# Interface changes in a nanobody against ribosomal protein uS15

The target was small ribosomal subunit protein uS15 from Spiroplasma.

Target sequence: MDEKTYESLIKEFRLNDKDTGSTAVQIINLTRRILELTEHVKVQKKDVPAKRTLLKLVATRKTYLKYLKTQSLDKYSYEDLIKALGLKR

Starting nanobody, numbered sequentially along the chain: QVQLQESGGGLVEAGGSLRLSCLGSGLTDGLFAMGWFRQAPGKEREFVASIGSRSGTTNYADSVKGRFTISRDNAKNTVYLQMSSLKPEDTAVYYCAGRSFLGWSVWGQGTQVTVSS

In silico complex, binder last:
Amino acid sequence: MDEKTYESLIKEFRLNDKDTGSTAVQIINLTRRILELTEHVKVQKKDVPAKRTLLKLVATRKTYLKYLKTQSLDKYSYEDLIKALGLKR
Amino acid sequence: QVQLQESGGGLVEAGGSLRLSCLGSGLTDGLFAMGWFRQAPGKEREFVASIGSRSGTTNYADSVKGRFTISRDNAKNTVYLQMSSLKPEDTAVYYCAGRSFLGWSVWGQGTQVTVSS
Repeated sequence: MDEKTYESLIKEFRLNDKDTGSTAVQIINLTRRILELTEHVKVQKKDVPAKRTLLKLVATRKTYLKYLKTQSLDKYSYEDLIKALGLKR
Repeated sequence: QVQLQESGGGLVEAGGSLRLSCLGSGLTDGLFAMGWFRQAPGKEREFVASIGSRSGTTNYADSVKGRFTISRDNAKNTVYLQMSSLKPEDTAVYYCAGRSFLGWSVWGQGTQVTVSS
């Protein structure tokens, strides 16, 4: 995920211009890290610490997605975010 | 599958106006921004304007600021480009595009705009 795409995506899902930590912003940040680390472990197949970190990030994102799904959202739906990130339900 | 469809292109006199329309889905298909690009003969495709699918935040290329306005009608699933004070250098094929996490990844067929002197 390139920087301009990340910035545009954050602007669409953040609560306001000062939002750096809402659940949606955290999911976007985790997704960017997961994508980067996924490409790394494809090349560096023997990097066991990186594979462990990747699994942890995926589990953390799943927890945040579950929490977001339970929330009453004003500006977007849970489905809007997962589609924007290319995630399956 | 998401399909973007432009309309409203044509021939117009310098100083005239046109409104382009782009019919297509927005945020519900993962397109969190919509935009217009153009390509003149022998030149690379260039950014014209964009609008956030939820935020409504607009951005414009410097060459069109004050002359072009991008807007959205969510009920009609349509994005508009209102072009005013048109110049011969605005002559190009205009493309509607949608932005996903992969970048500008969904494109229309294009509509020709020709500005005569």

All structures and changes in binding described here were predicted, not measured.

## 1. G30S + G52L + G103S

With G30S + G52L + G103S, the nanobody was predicted to bind far worse than the starting design, which remained the parent sequence. G30 in CDR1 had lightly touched target K83 and A84, G52 in CDR2 target E12, and G103 in CDR3 target T5. No reliable complex emerged. Glycine permits close approach and unusual backbone angles, either of which may have mattered.

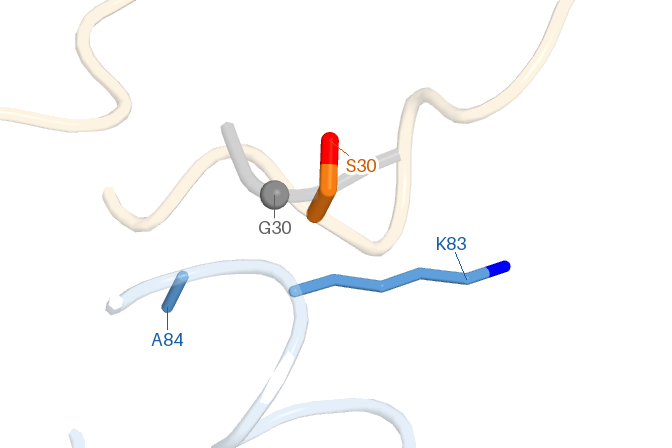
G30S overlaid on the parent pose near target K83 and A84, with the old residue gray, the new side chain orange and the target blue. In every panel, a dashed line is a polar contact in that particular model; the text follows the consensus of the predictions, so the two can differ.

## 2. F32H + R54N + S55A

The modelled interaction became much weaker after F32H + R54N + S55A, and the pose was uncertain. Binder F32 had packed against target S8, L9 and E12. In CDR2, R54 had formed a salt bridge with target D80 and hydrogen bonds to E12 and K75, while S55 also bonded to E12. The changes removed a hydrophobic ring, a charge and a hydroxyl at once, so their effects could not be separated.

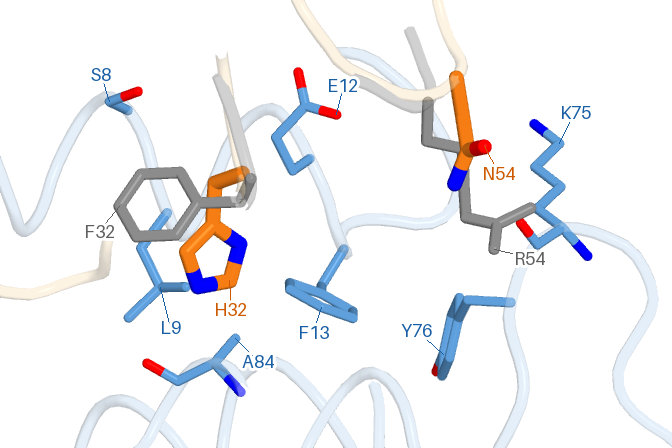
F32H + R54N on the parent pose, with target S8, L9, E12, K75 and Y76.

## 3. S55Y + R99K

S55Y + R99K ranked worse than the parent sequence. Tyrosine replaced the small serine bonded to target E12, and lysine replaced the CDR3 arginine lying against target K4 and S8. Both keep some of the original chemistry, a hydroxyl or a positive charge, but with different reach. The new contacts could not be established.

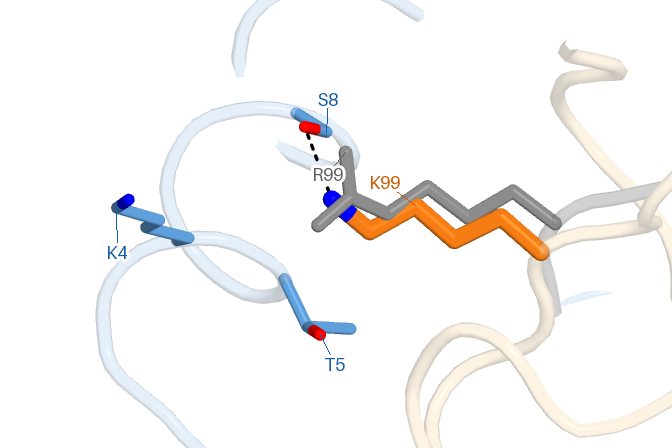
R99K beside target K4, T5 and S8.

## 4. F32D + S100A + G103P

The design carrying F32D + S100A + G103P was predicted to bind much more weakly and lacked a dependable pose. Aspartate put a negative charge where the binder's ring had met target L9 and the acidic E12, plausibly a poor match for both. In CDR3, S100 and G103 had only grazed target T5, although proline could also have constrained the loop.

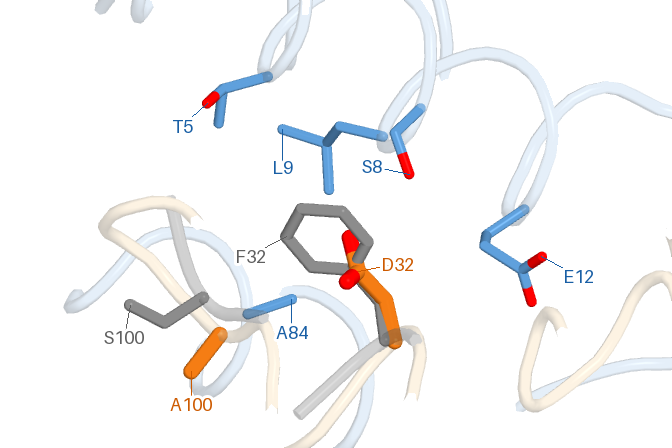
F32D + S100A superimposed on the parent pose near target T5, S8, L9 and E12.

## 5. T28N + G30N + F32L

Three CDR1 changes, T28N + G30N + F32L, gave a far inferior design whose placement was unresolved. The backbone of binder T28 had hydrogen-bonded to target K83, with G30 close by. Leucine kept position 32 hydrophobic but lacked the flat face that had rested on target S8, L9 and E12; the asparagines might equally have disturbed the loop.

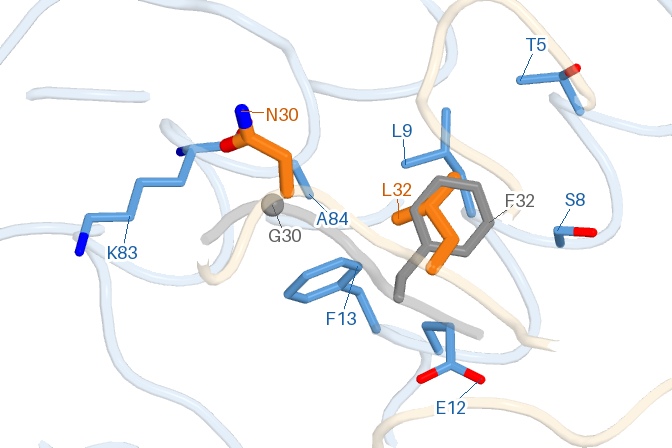
F32L + G30N among target residues including L9, E12, K83 and A84.

## 6. T28V + F32W + F101Y

Predicted binding fell sharply with T28V + F32W + F101Y, and no trustworthy arrangement was found. Valine removed the hydroxyl of binder T28, and tryptophan enlarged the ring beside target L9. In CDR3, tyrosine added a polar group to a ring that had packed on target A84, L85 and G86. Keeping both positions aromatic was not enough in this combination.

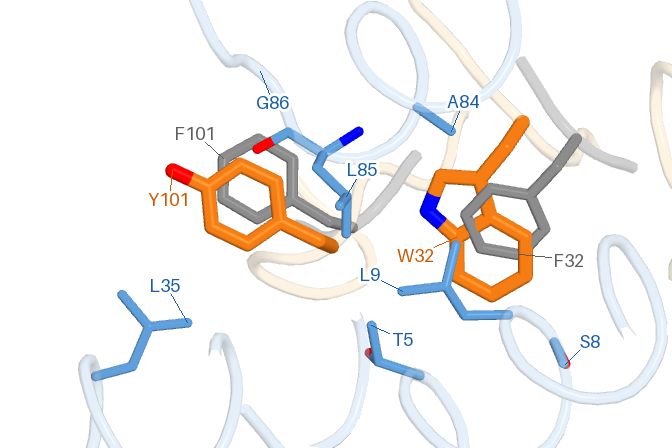
F101Y + F32W with target S8, L9, L35, A84, L85 and G86.

## 7. G52W + G103K

G52W + G103K ranked far worse. Large side chains replaced two binder glycines that had skimmed target E12 and T5. Crowding or altered loop shape was a reasonable explanation, but the complex was too uncertain to show either.

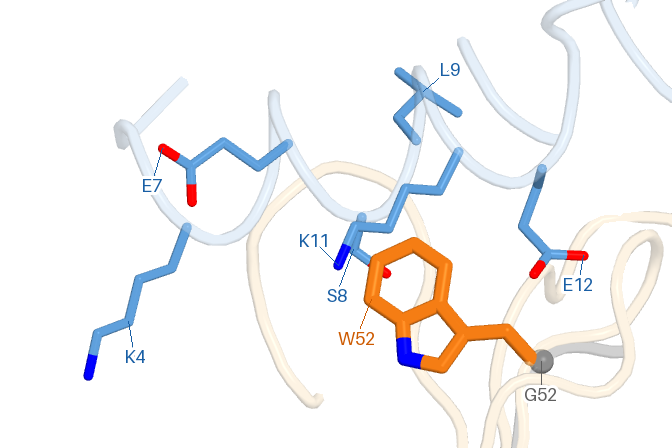
G52W laid over the parent pose, facing target S8, K11 and E12.

## 8. G30N + F32I + S100A

A much weaker modelled interaction followed G30N + F32I + S100A, again without a settled pose. Branched isoleucine may have fitted target S8, L9 and E12 less well than the binder's phenylalanine. However, the design also lost the glycine near target K83 and the hydroxyl near target T5.

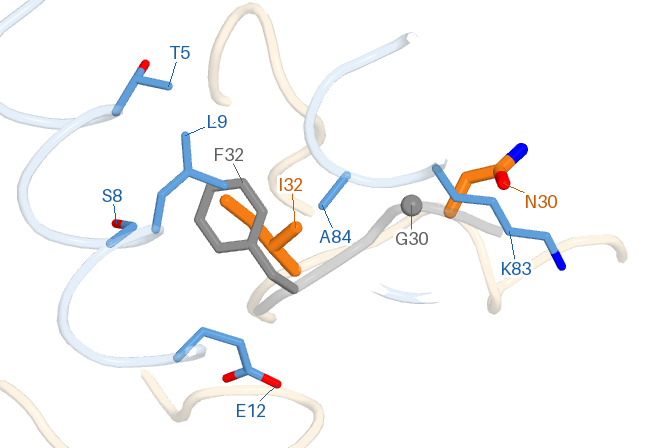
F32I + G30N near target S8, L9, E12, K83 and A84.

## 9. F32R + G52Y + S55K

The nanobody with F32R + G52Y + S55K was predicted to bind far worse and could not be placed reliably. All three binder positions had bordered target E12, so positive charges might have seemed complementary. Any attraction was probably outweighed by added bulk or by loss of the F32 ring and S55 hydroxyl.

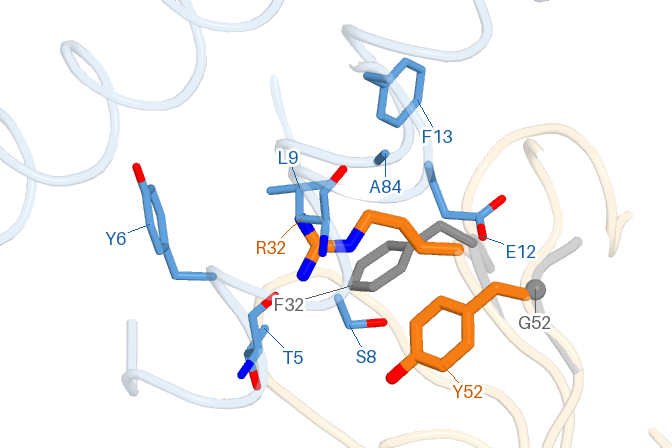
F32R + G52Y overlaid on the parent pose around target S8, L9, E12 and F13.

## 10. D29E + G30E + S100L

D29E + G30E + S100L was far inferior by the score. Binder D29 had made no persistent contact, while G30 had brushed target K83 and S100 target T5. Glutamates near a lysine could in principle form salt bridges, but no credible pose supported this. Losing glycine 30 was one possible cause.

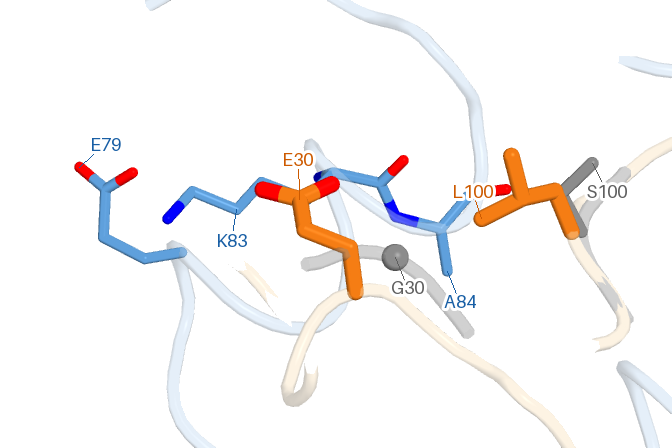
G30E + S100L on the parent pose, with target E79, K83 and A84.

## 11. S53L + S100T

With S53L + S100T, the design was predicted to bind more tightly and became the parent sequence. In CDR2, leucine 53 kept the hydrogen bond to target E12, which used the binder's backbone and needed no serine hydroxyl. T100 still only grazed target T5.

The differences lay elsewhere. Binder D29 gained packing and a salt bridge with target K83, and R54 packed on target F13, while L27 lost its contact with target D80 and T28 its backbone bond to K83. A small shift in seating may have helped, but neither change could be credited alone.

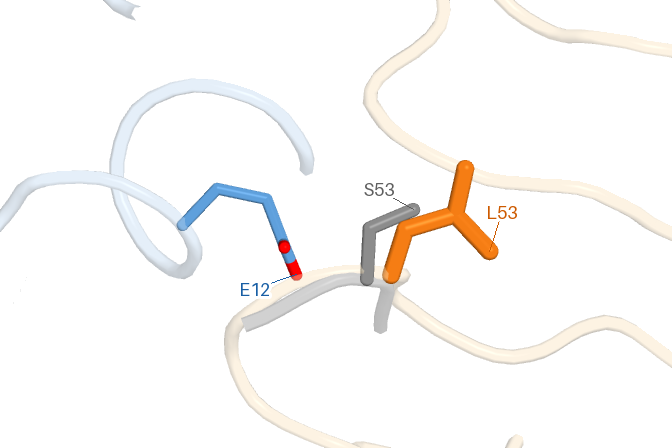
S53L next to target E12.

## 12. A33L + R99E + F101I

The modelled interaction grew stronger with A33L + R99E + F101I, and all three changes were carried forward. In CDR1, L33 lightly touched target E12 as well as S8. E99 retained arginine's packing and hydrogen bond with target T5 but gave up K4 and S8. I101 kept the hydrophobic contacts with target L35 and L85 and exchanged G86 for M1, a setting suited to an aliphatic side chain.

Binder G30 also gained a backbone-to-backbone hydrogen bond with target K83, as D29 lost its packing and salt bridge there. The F32 ring traded target E12 for A84, arguably a better partner for a nonpolar group.

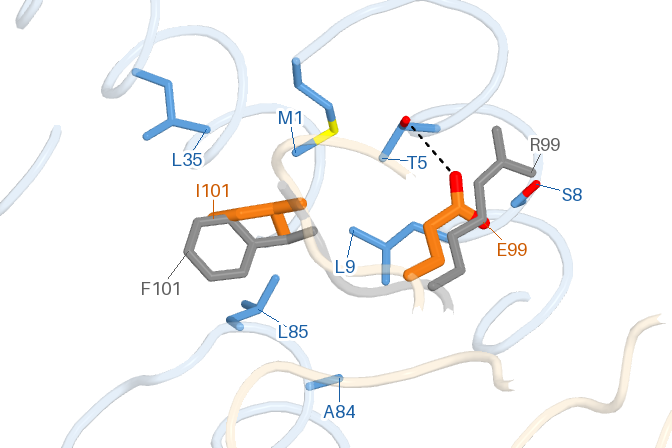
F101I + R99E with target M1, T5, S8, L35 and L85.

## 13. S55D + E99H

S55D + E99H ranked far below the new parent sequence, with no well-defined complex. Aspartate placed a negative charge where binder S55 had bonded to target E12, which could have caused repulsion. Histidine simultaneously replaced the glutamate bonded to target T5.

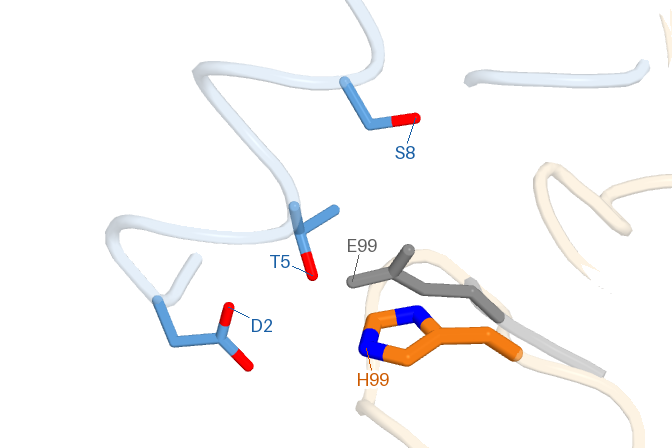
E99H near target D2, T5 and S8.

## 14. S55Y + G103E

Binding was predicted to be much weaker with S55Y + G103E. Tyrosine would carry the hydroxyl at binder position 55 well beyond the spot where serine had met target E12, and glutamate added bulk and charge near target T5. The pose was too doubtful to distinguish these effects.

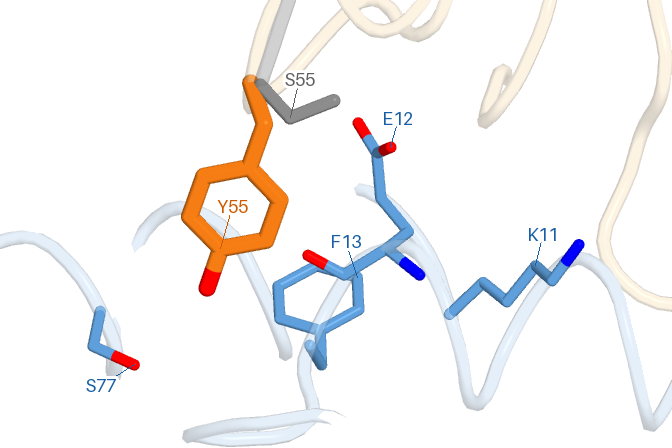
S55Y superimposed on the parent pose beside target K11, E12, F13 and S77.

## 15. D29Y + T57S + S105T

The design with D29Y + T57S + S105T was predicted to bind better and became the parent sequence. Binder D29 had by then only brushed target K83. Tyrosine packed against K83, G86 and L87 and hydrogen-bonded to the L87 backbone, its ring and polar tip suiting this loop near the end of the target chain. Positions 57 in CDR2 and 105 in CDR3 made no lasting contact before or after, so Y29 was the likeliest contributor, although it was not tested alone.

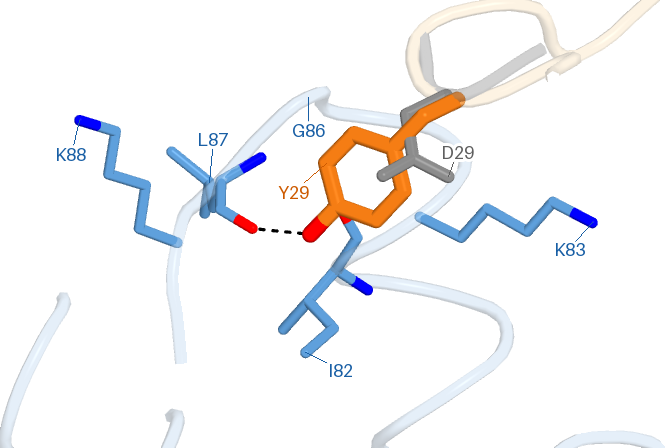
D29Y among target I82, K83, G86, L87 and K88.

## 16. S55G + G103K

After S55G + G103K, the modelled interaction was far weaker and its geometry uncertain. Glycine removed the binder hydroxyl that had bonded to target E12, while lysine replaced the glycine near target T5. Excess bulk at position 55 could not explain this result, though a missing hydroxyl or the change at 103 could.

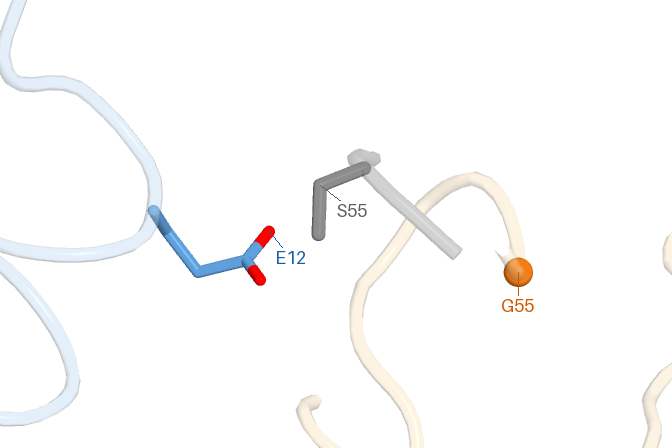
S55G on the parent pose beside target E12.

## 17. S55A + E99R + I101F

S55A + E99R + I101F, which restored two starting residues, was predicted to bind far more weakly. Binder A55 touched target E12 and kept the backbone hydrogen bond, but lost the side-chain one. R99 bonded to target T5, packed on K4 and formed a salt bridge with D2. F101 retained target L35 and L85 but exchanged M1 for G86.

Meanwhile, binder Y29 lost its contacts with target G86 and L87, including the hydrogen bond, perhaps because the two rings competed for that loop. The new salt bridge evidently did not compensate for the losses.

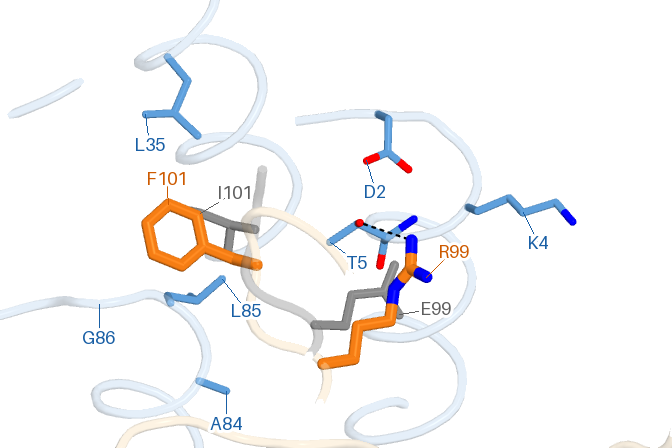
I101F + E99R with target D2, K4, T5, L35, L85 and G86.

## 18. Y29F + G30F + F32Y

Y29F + G30F + F32Y ranked far worse and yielded no convincing pose. Binder position 29 lost the hydroxyl that had presumably bonded to target L87, and position 30 gained a ring where the backbone had closely approached target K83. Position 32 acquired a hydroxyl amid its packing on target T5, S8, L9 and A84. Any of these could have unsettled CDR1.

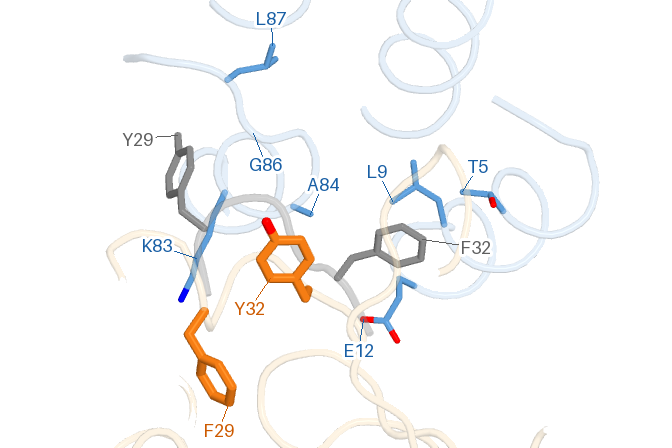
F32Y + Y29F overlaid on the parent pose near target L9, A84, G86 and L87.

## 19. T28M + S55H + L102I

With T28M + S55H + L102I, the nanobody was predicted to bind worse, so the parent sequence was kept. Methionine lost the hydrogen bond from binder T28 to target K83. H55 packed on target E12 and bonded to its backbone, in place of serine's bonding pattern. In CDR3, I102 touched target T5 and L35 as lightly as leucine had. Binder R54 gained a salt bridge with target D80 but lost its K75 hydrogen bond and Y76 packing, apparently a poor trade overall.

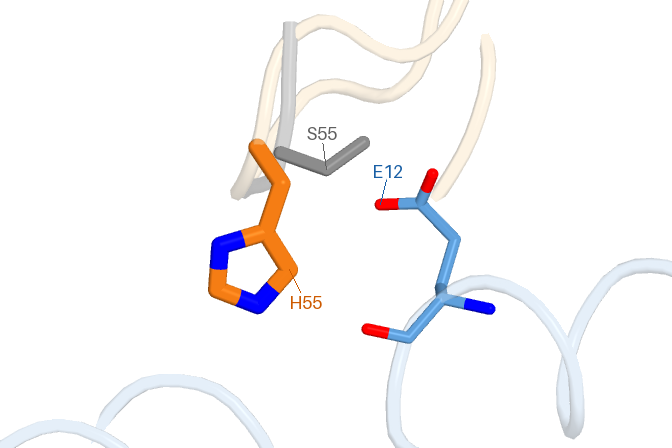
S55H against target E12.

## The resulting nanobody and what the predictions favored

Design 15 was the best overall, with a confidently modelled interface and far better predicted binding than the start. It carried D29Y + A33L + S53L + T57S + R99E + S100T + F101I + S105T.

Final sequence: QVQLQESGGGLVEAGGSLRLSCLGSGLTYGLFLMGWFRQAPGKEREFVASIGLRSGSTNYADSVKGRFTISRDNAKNTVYLQMSSLKPEDTAVYYCAGETILGWTVWGQGTQVTVSS

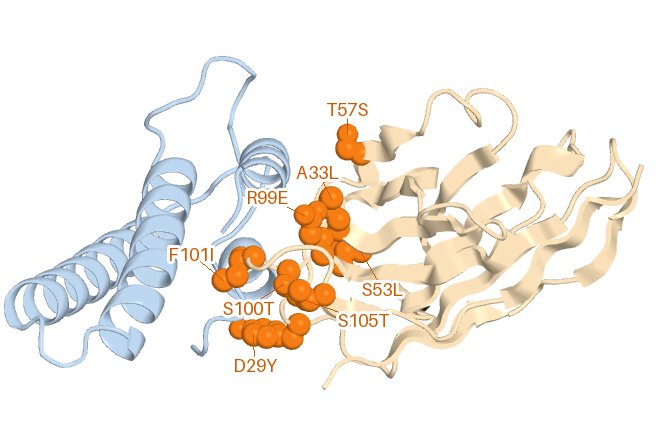
The final complex, with the target pale blue, the binder pale orange and side chains differing from the start as orange spheres.

In CDR1, the predictions favored threonine 28 and the backbone of glycine 30 bonding to target K83, and tyrosine 29 covering G86 and L87. Phenylalanine 32 supplied a nonpolar ring against target T5, S8, L9 and A84, with leucine 33 resting on E12.

In CDR2, they favored the long arginine 54, which bonded to the backbones of target E12 and K75 and packed on F13, Y76 and D80, together with a small hydroxyl side chain, serine 55, at E12. In CDR3, they favored a hydrogen-bonding glutamate 99 at target T5 and an aliphatic isoleucine 101 against M1, L35 and L85.

Every design that replaced binder F32, S55 or the glycines at 30, 52 and 103 ranked worse. Since changes always came in groups, these were cautions rather than individual requirements. The predictions favored preserving those residues, avoiding bulk at the glycines and not trading established packing and hydrogen bonds for an extra salt bridge.